The binder, a nanobody, covers a patch of an ASCH domain-containing protein from Fibrobacter where several strands meet neighbouring helices and loops. This surface mixes hydrophobic side chains with polar and charged groups.

Target sequence: MKEILMSIHHKWAEMIYSGEKTLELRKTAPKALDGDGLKVYLYDTDLKSITGVIYVNFYHEITEITPKIVENSCVSLDEIEKYKAKGRGKLYGWEICGVDEYGPDWLYPEDLHIRRAPQSWQFVR

Starting nanobody: QVQLQESGGGLVQPGGSLRLSCAASGRTFSTYLMSWFRQAPGKEREFVAVAGWILGGTFYADSVQGRFTVSRDDAKNTVYLQMNSLKPEDTAVYYCAIGPFSIRADEYDYWGQGTQVTVSS

Predicted structure:
């Protein structure tokens, strides 16, 4: 299972841990080579800490924004369209199949041998 | 906790078509995927196809790309496998499985009993 460090605002992290948000939206995703899942460490940009892990078993380019995407991303259609239009006009969905919210002892990028949190996401070495 | 029921298998001539169904009942998780696998006599279970629940994306094994189509009916919690241009090499027991997306059968927690597909003249 490949490991990723992903930066996310506190608002969205809380919705993920509560189970309300099951789809994360990004401008990029790993190349879909095979069926390997992802272990994704969430860096909360407001708390400046890794507050938990999500498991992603499916990620794909979004070419049509459906009601399921709006509902499960917890992002309004207008906001999704604005986000998609930035840059090259591509949008990817990362489907979340599990969460593991840490207790009081959070981690930091240095615990993963990473000097600073990425702008969006990066692989963990 | 989850029960899977496959149906739609049978005997068909080369070049023919079949449509398999897999219905899930019991406890449901919106993030789990239903995948198709198959096992020919004397061979290991191999991945066939999967449809994403939220995104509607699909992924196929190279051996079936362009001939098989996977789809979902959300209201019925059912996955379908439309098999066209069938070949004798497609003869196998076809299984539905629930778990994280993987081409590795040992990563799946829940399996159906299987449905036999036989392609023979």

All structures and outcomes here are computed predictions rather than measurements, and real binding may differ. Residues are numbered sequentially along each chain, not by an antibody scheme. Every mutation is in the binder, whose binding loops are CDR1, CDR2 and CDR3, and each mutant is built from and compared with the best design so far.

## Mutant 1: T31M and I54H

Problem: Is there any binding penalty from T31M with I54H?

Solution: Yes, a penalty is predicted. In CDR1, T31 rests against target T22, I96 and C97 and hydrogen-bonds to the C97 backbone. In CDR2, I54 sits among target L23, K68, I69, N72 and E95. Histidine may be too polar there, but the mutant cannot be placed reliably, and neither mutation can be blamed alone. Both are dropped.

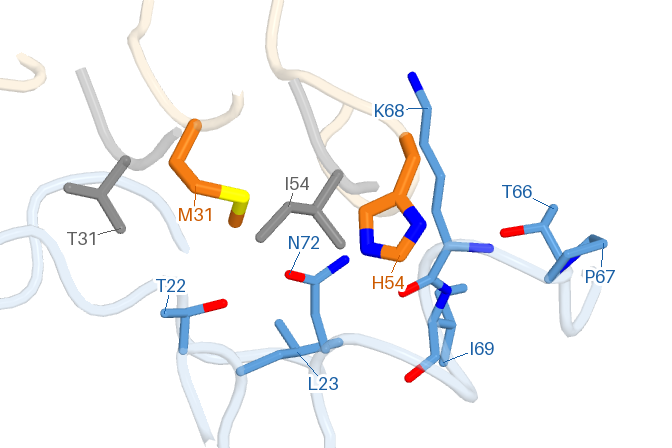
I54H and T31M are overlaid on the earlier pose near target T22, L23, K68, I69 and N72, with old side chains gray, new ones orange and target residues blue. Dashes in these pictures mark polar contacts in a single prediction; the discussion ignores those that don't recur across predictions.

## Mutant 2: L55A and F101R

Problem: If I introduce L55A and F101R, does binding go down?

Solution: Yes, predicted binding drops. L55 in CDR2 nestles into a largely hydrophobic patch that includes target L23, F58, I62 and I69, while F101 in CDR3 lies against target G35 and N57. Alanine would plausibly leave that patch underfilled, though the mutant's pose is uncertain and arginine may also contribute. Neither is kept.

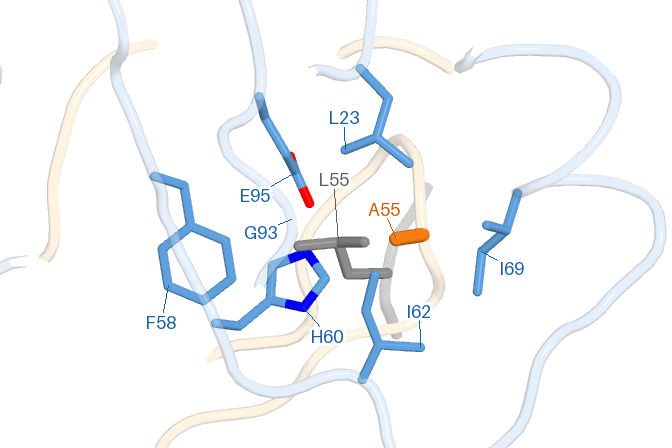
L55A is shown with target L23, F58, H60, I62 and I69.

## Mutant 3: S102T

Problem: Does S102T strengthen or weaken the complex?

Solution: It does neither in the prediction. Serine and threonine at this CDR3 position both merely graze target G35, so the added methyl group seems to have little to engage. Binder F59 gains contact with target D34 without evident benefit, and serine stays.

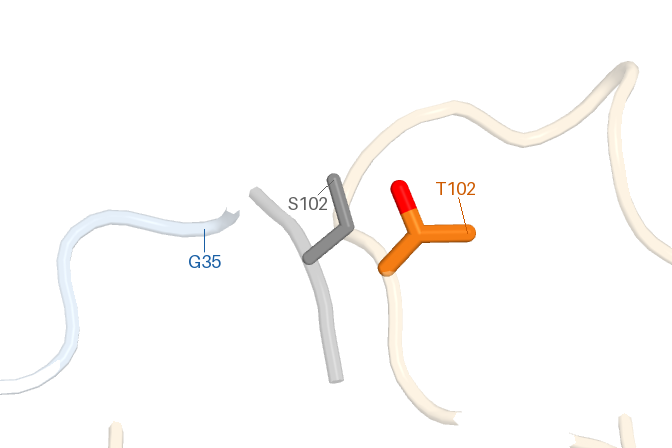
S102T is shown beside target G35.

## Mutant 4: S102N

Problem: Does S102N carry a binding penalty?

Solution: None is predicted, and no bonus either. Asparagine brushes target D36 and G37 instead of G35. Binder Y32 and P100 pick up target G98 and Y55, respectively, while binder T31 loses its hydrogen bond to target C97. These shifts may cancel out, and the mutation is set aside.

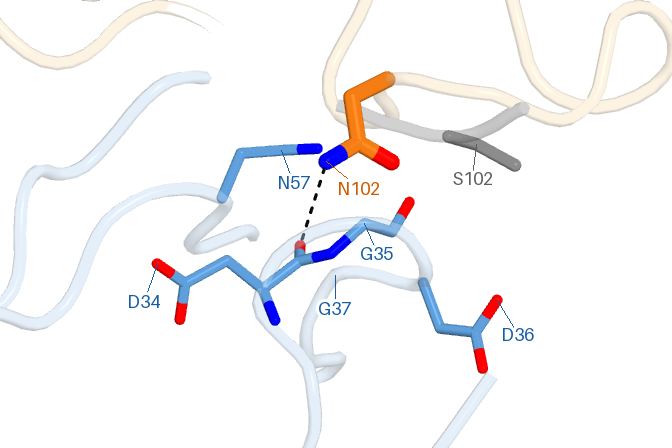
S102N is shown near target G35, D36 and G37, with the old binder overlaid on the new pose.

## Mutant 5: G52V

Problem: If I make G52V, does binding fall?

Solution: Yes, it is expected to fall. G52 in CDR2 only skims target F58 and E95, and the valine mutant has no dependable pose. Glycine may be needed because space is tight or because the loop requires its backbone freedom. It is retained.

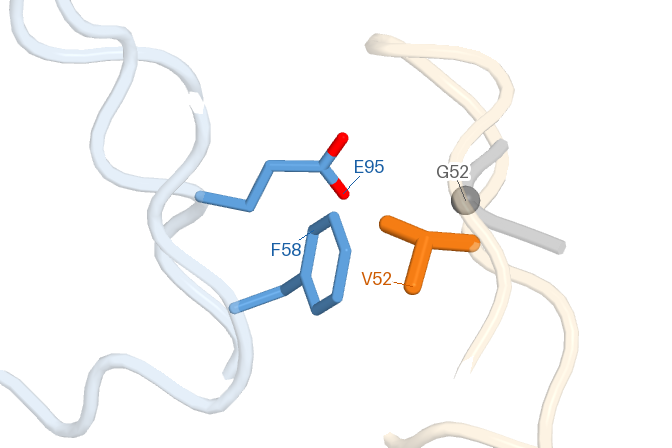
G52V is shown with target F58 and E95.

## Mutant 6: W53Y and F101T

Problem: Do W53Y and F101T strengthen or weaken the complex?

Solution: They weaken the modelled complex. W53 in CDR2 makes a backbone hydrogen bond to target K68, which tyrosine could in principle keep. Threonine offers less surface than F101 to target G35 and N57. With paired mutations and no trustworthy pose, the cause stays open, and both are discarded.

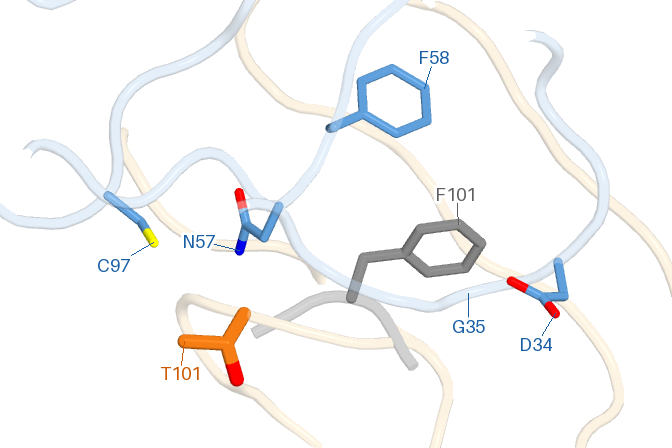
F101T is overlaid on the earlier pose near target G35, N57, F58 and C97.

## Mutant 7: F101W

Problem: Is there a binding cost to F101W?

Solution: No cost is predicted, nor any gain. Tryptophan might cover target G35 and N57 much as phenylalanine does, but its placement is uncertain, so this is weak evidence that a larger ring fits. Phenylalanine stays.

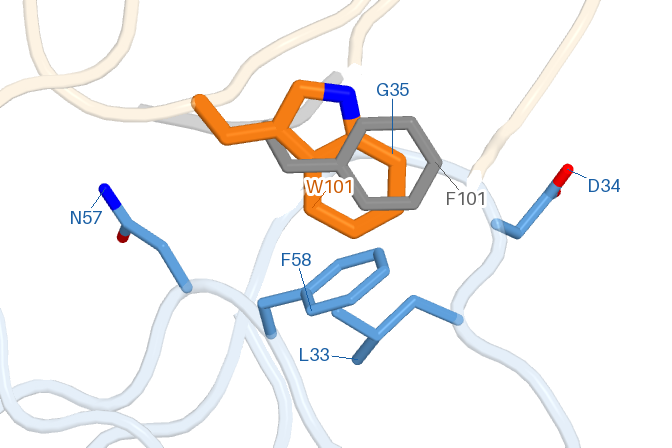
F101W is shown with target D34, G35, N57 and F58.

## Mutant 8: G99F

Problem: If I introduce G99F, does binding go down?

Solution: No, predicted binding holds steady. Despite its bulk, phenylalanine at this CDR3 position only grazes target N57, as glycine does. Binder V50 and L55 gain contact with target F58 and Y59, respectively, but binder T31 lets go of target T22, I96 and C97. The starting design remains the best so far.

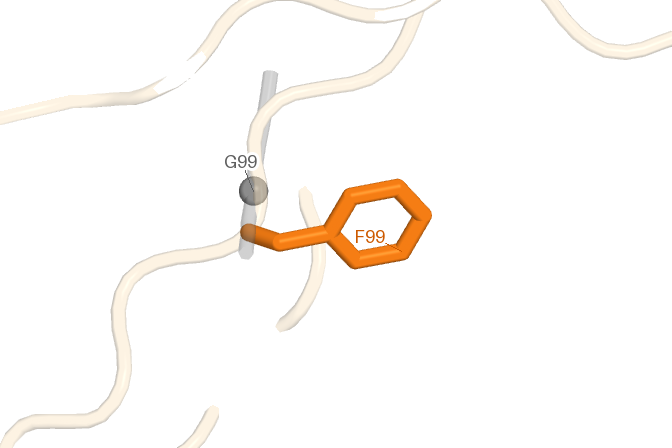
G99F is shown with no target residue near enough to draw.

## Mutant 9: W53R

Problem: Does W53R strengthen or weaken the complex?

Solution: It strengthens the predicted complex. Tryptophan bonds to target K68 through its backbone. Arginine keeps that bond, adds a backbone bond to target E95, and hydrogen-bonds through its side chain to target T22 and N72. A long, flexible donor appears to suit these polar groups, outweighing the lost bond from binder T31 to target C97. W53R is carried forward.

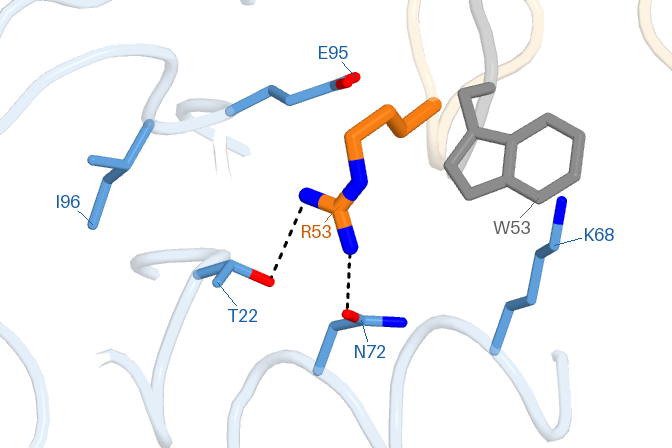
W53R is shown with target T22, K68, N72 and E95.

## Mutant 10: I54F

Problem: Is there any binding penalty from I54F?

Solution: Yes, a large one is predicted. I54 fits against target T22, L23, N72 and E95, with its backbone bonded to E95. The mutant has no reliable pose. Phenylalanine is also hydrophobic, so shape is the likelier problem, and a poor fit for rings would agree with the earlier mutant containing I54H. Isoleucine stays.

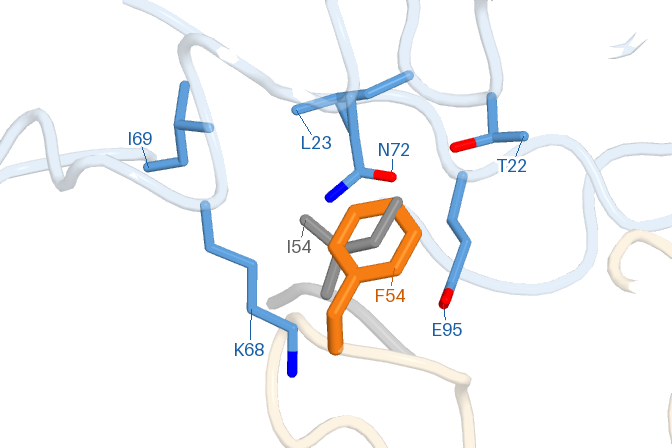
I54F is shown with target T22, L23, N72 and E95.

## Mutant 11: L33R and F101L

Problem: If I combine L33R and F101L, does binding drop?

Solution: Yes, computed binding drops sharply. L33 in CDR1 leans on target F58, and F101 on target N57. Putting a charge against the target's aromatic ring could be costly, but the mutant's position is unresolved and F101L is not tested alone. Neither is kept.

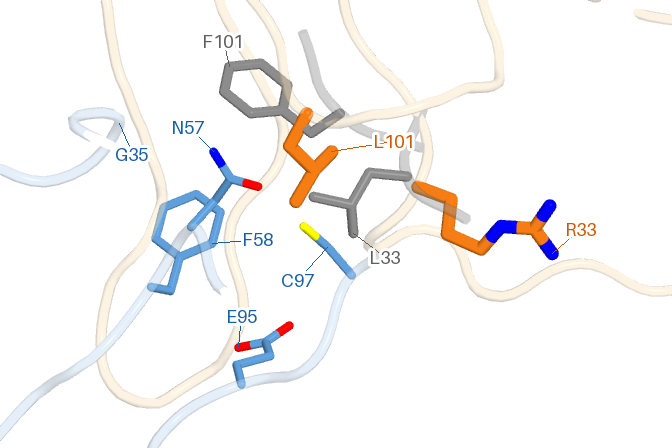
F101L and L33R are overlaid on the earlier pose near target G35, N57, F58 and C97.

## Mutant 12: T31S and I103R

Problem: Do T31S and I103R make the complex stronger or weaker?

Solution: Stronger, according to the prediction. I103 in CDR3 has no consistent partner, whereas arginine forms a salt bridge with target D36. Binder S31 still touches target C97 but gives up T22 and I96, and binder Y32 gains target G98. The charge pair is a plausible explanation, although no mutant isolates it. Both mutations are carried forward.

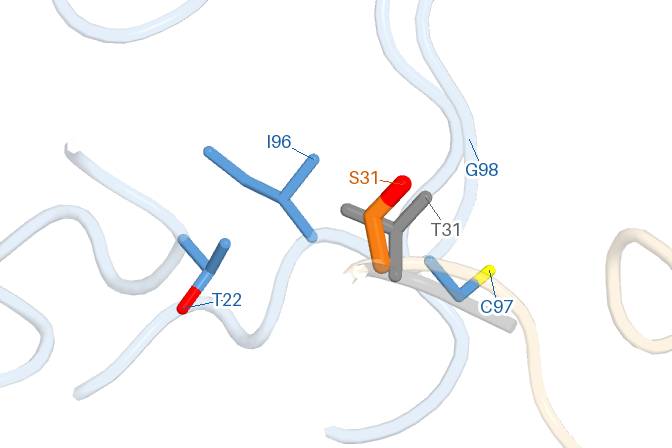
T31S is shown with target T22, I96, C97 and G98.

## Mutant 13: L55F

Problem: Does L55F bring a binding penalty?

Solution: Yes, a penalty is expected. Phenylalanine meets the same target residues as leucine (L23, H60, I62, I69 and G93), but the backbone hydrogen bond to target E95 disappears. Binder I54 also loses target T22 and K68. The larger ring probably nudges CDR2 out of place, and leucine is retained.

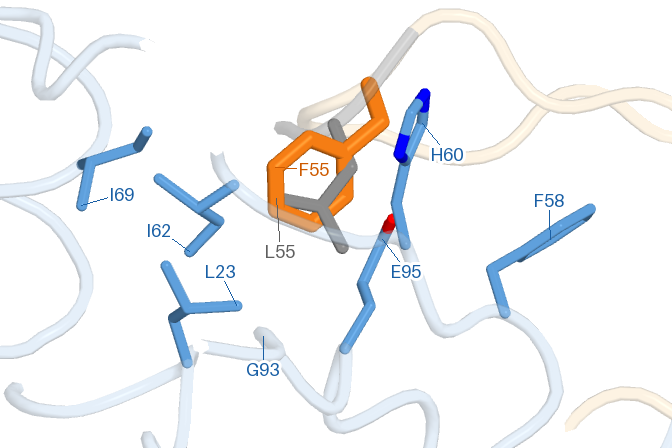
L55F is shown with target L23, H60, I62, I69, G93 and E95.

## Mutant 14: L55V

Problem: If I introduce L55V, does binding go down?

Solution: Yes, predicted binding falls steeply. Leucine reaches into the hydrophobic patch while its backbone bonds to target E95. The shorter, beta-branched valine may be unable to do both, though there is no dependable pose to confirm this. The mutation is dropped.

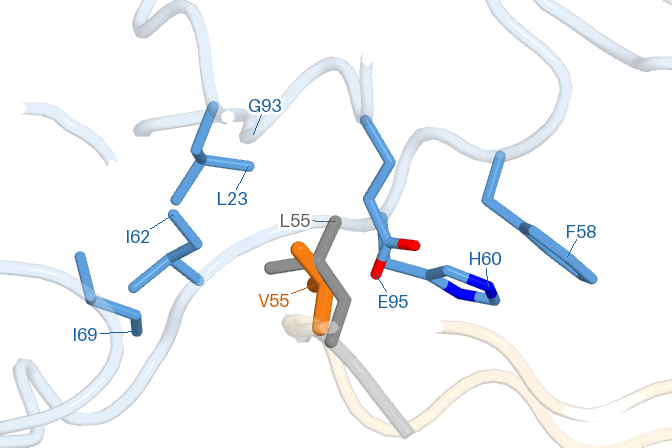
L55V is shown with target L23, I62, I69, G93 and E95.

## Mutant 15: F59L

Problem: Does F59L strengthen or weaken the complex?

Solution: It greatly strengthens the modelled complex. F59 in CDR2 lies against target G35, whereas leucine meets target F58, a more hydrophobic partner. In CDR1, binder F29 gains target S18, G19 and V99, while binder Y32 loses target G98. The smaller side chain may let the whole nanobody settle differently. F59L is carried forward.

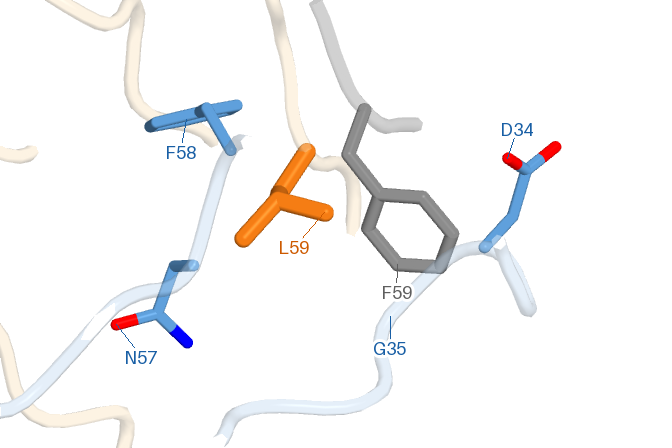
F59L is shown with target D34, G35, N57 and F58.

## Mutant 16: P100A

Problem: Is there a binding cost to P100A?

Solution: Yes, a heavy cost is predicted. P100 in CDR3 only brushes target C97 and G98. Alanine adds a backbone hydrogen bond to target N57, and binder L33 and L55 gain contacts, but binder F29 loses target S18, G19 and V99. Proline's rigidity may support the arrangement that seats F29. It stays.

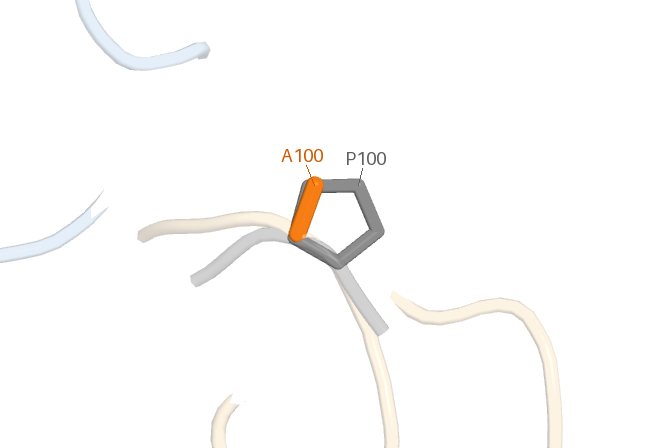
P100A is shown with the old binder overlaid on the new pose and no target residue near enough to draw.

## Mutant 17: L55R

Problem: If I make L55R, does binding fall?

Solution: Yes, it is predicted to fall a long way. Leucine sits against target L23, I62 and G93, and the arginine mutant cannot be placed with confidence. Burying a long, charged side chain there is probably unfavorable, even with target E95 nearby. Leucine is kept.

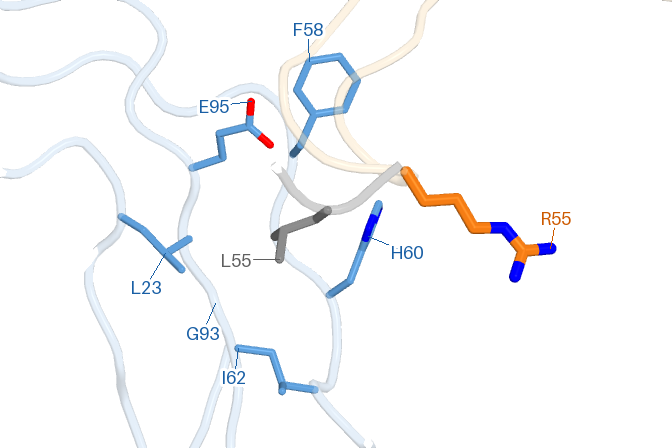
L55R is overlaid on the earlier pose near target L23, I62, G93 and E95.

## Mutant 18: L59N

Problem: Does L59N strengthen or weaken the complex?

Solution: It weakens the predicted complex. Asparagine trades leucine's contact with target F58 for a hydrogen bond to the backbone of target G35. The side chains are similar in size, which suggests that the hydrophobic contact is worth more here. L59N is discarded.

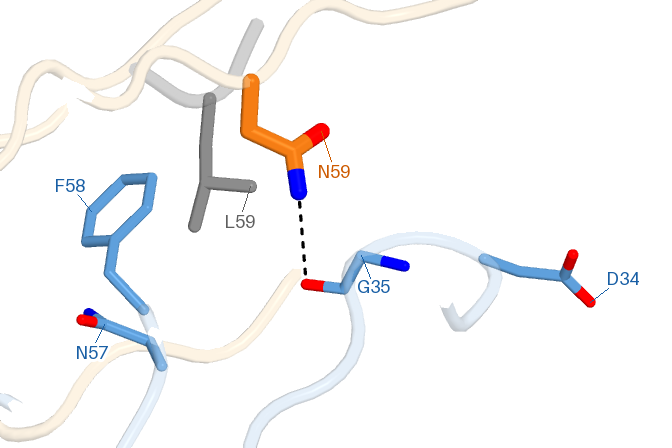
L59N is shown with target D34, G35, N57 and F58.

## The resulting design

The best design overall carries T31S, W53R, F59L and I103R. It is predicted to bind far better than the starting nanobody, and its interface is modelled with confidence.

Final sequence: QVQLQESGGGLVQPGGSLRLSCAASGRTFSSYLMSWFRQAPGKEREFVAVAGRILGGTLYADSVQGRFTVSRDDAKNTVYLQMNSLKPEDTAVYYCAIGPFSRRADEYDYWGQGTQVTVSS

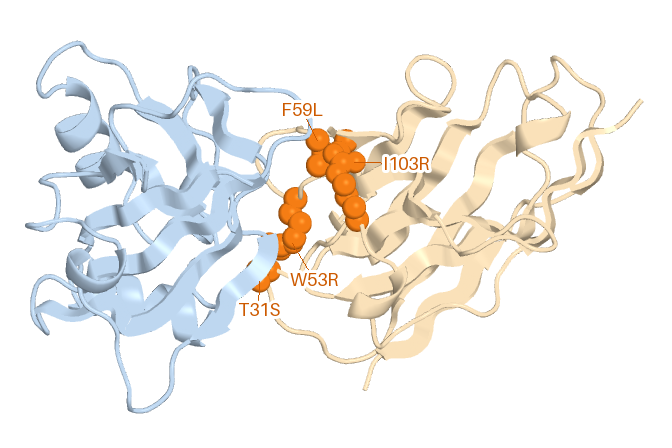
The whole final complex is shown with the target pale blue, the binder pale orange and the side chains that differ from the start as orange spheres.

## What this target wants

The predictions favor an interface centred on CDR2, with the backbones of binder R53, I54 and L55 bonded to target E95. Position 53 does best with a long hydrogen-bond donor, although arginine's side-chain bonds are not seen in the final model. Position 54 suits isoleucine against target T22, L23 and N72. Position 55 suits leucine against target L23, I62 and G93, and position 59 a medium-sized aliphatic side chain against target F58.

Around this core, binder F29 covers target S18, G19 and V99, binder F101 lies on target N57, and the nanobody's framework D74 pairs with target K68. Binder S31 and R103 are favored as a pair, with R103 bonding to the target G35 backbone in the final model rather than to D36.

The predictions argue against a ring at binder position 54, a shorter, bulkier or charged side chain at 55, and a polar one such as asparagine at 59. They also favor keeping binder G52 and P100, which make little direct contact but may shape the loops that do.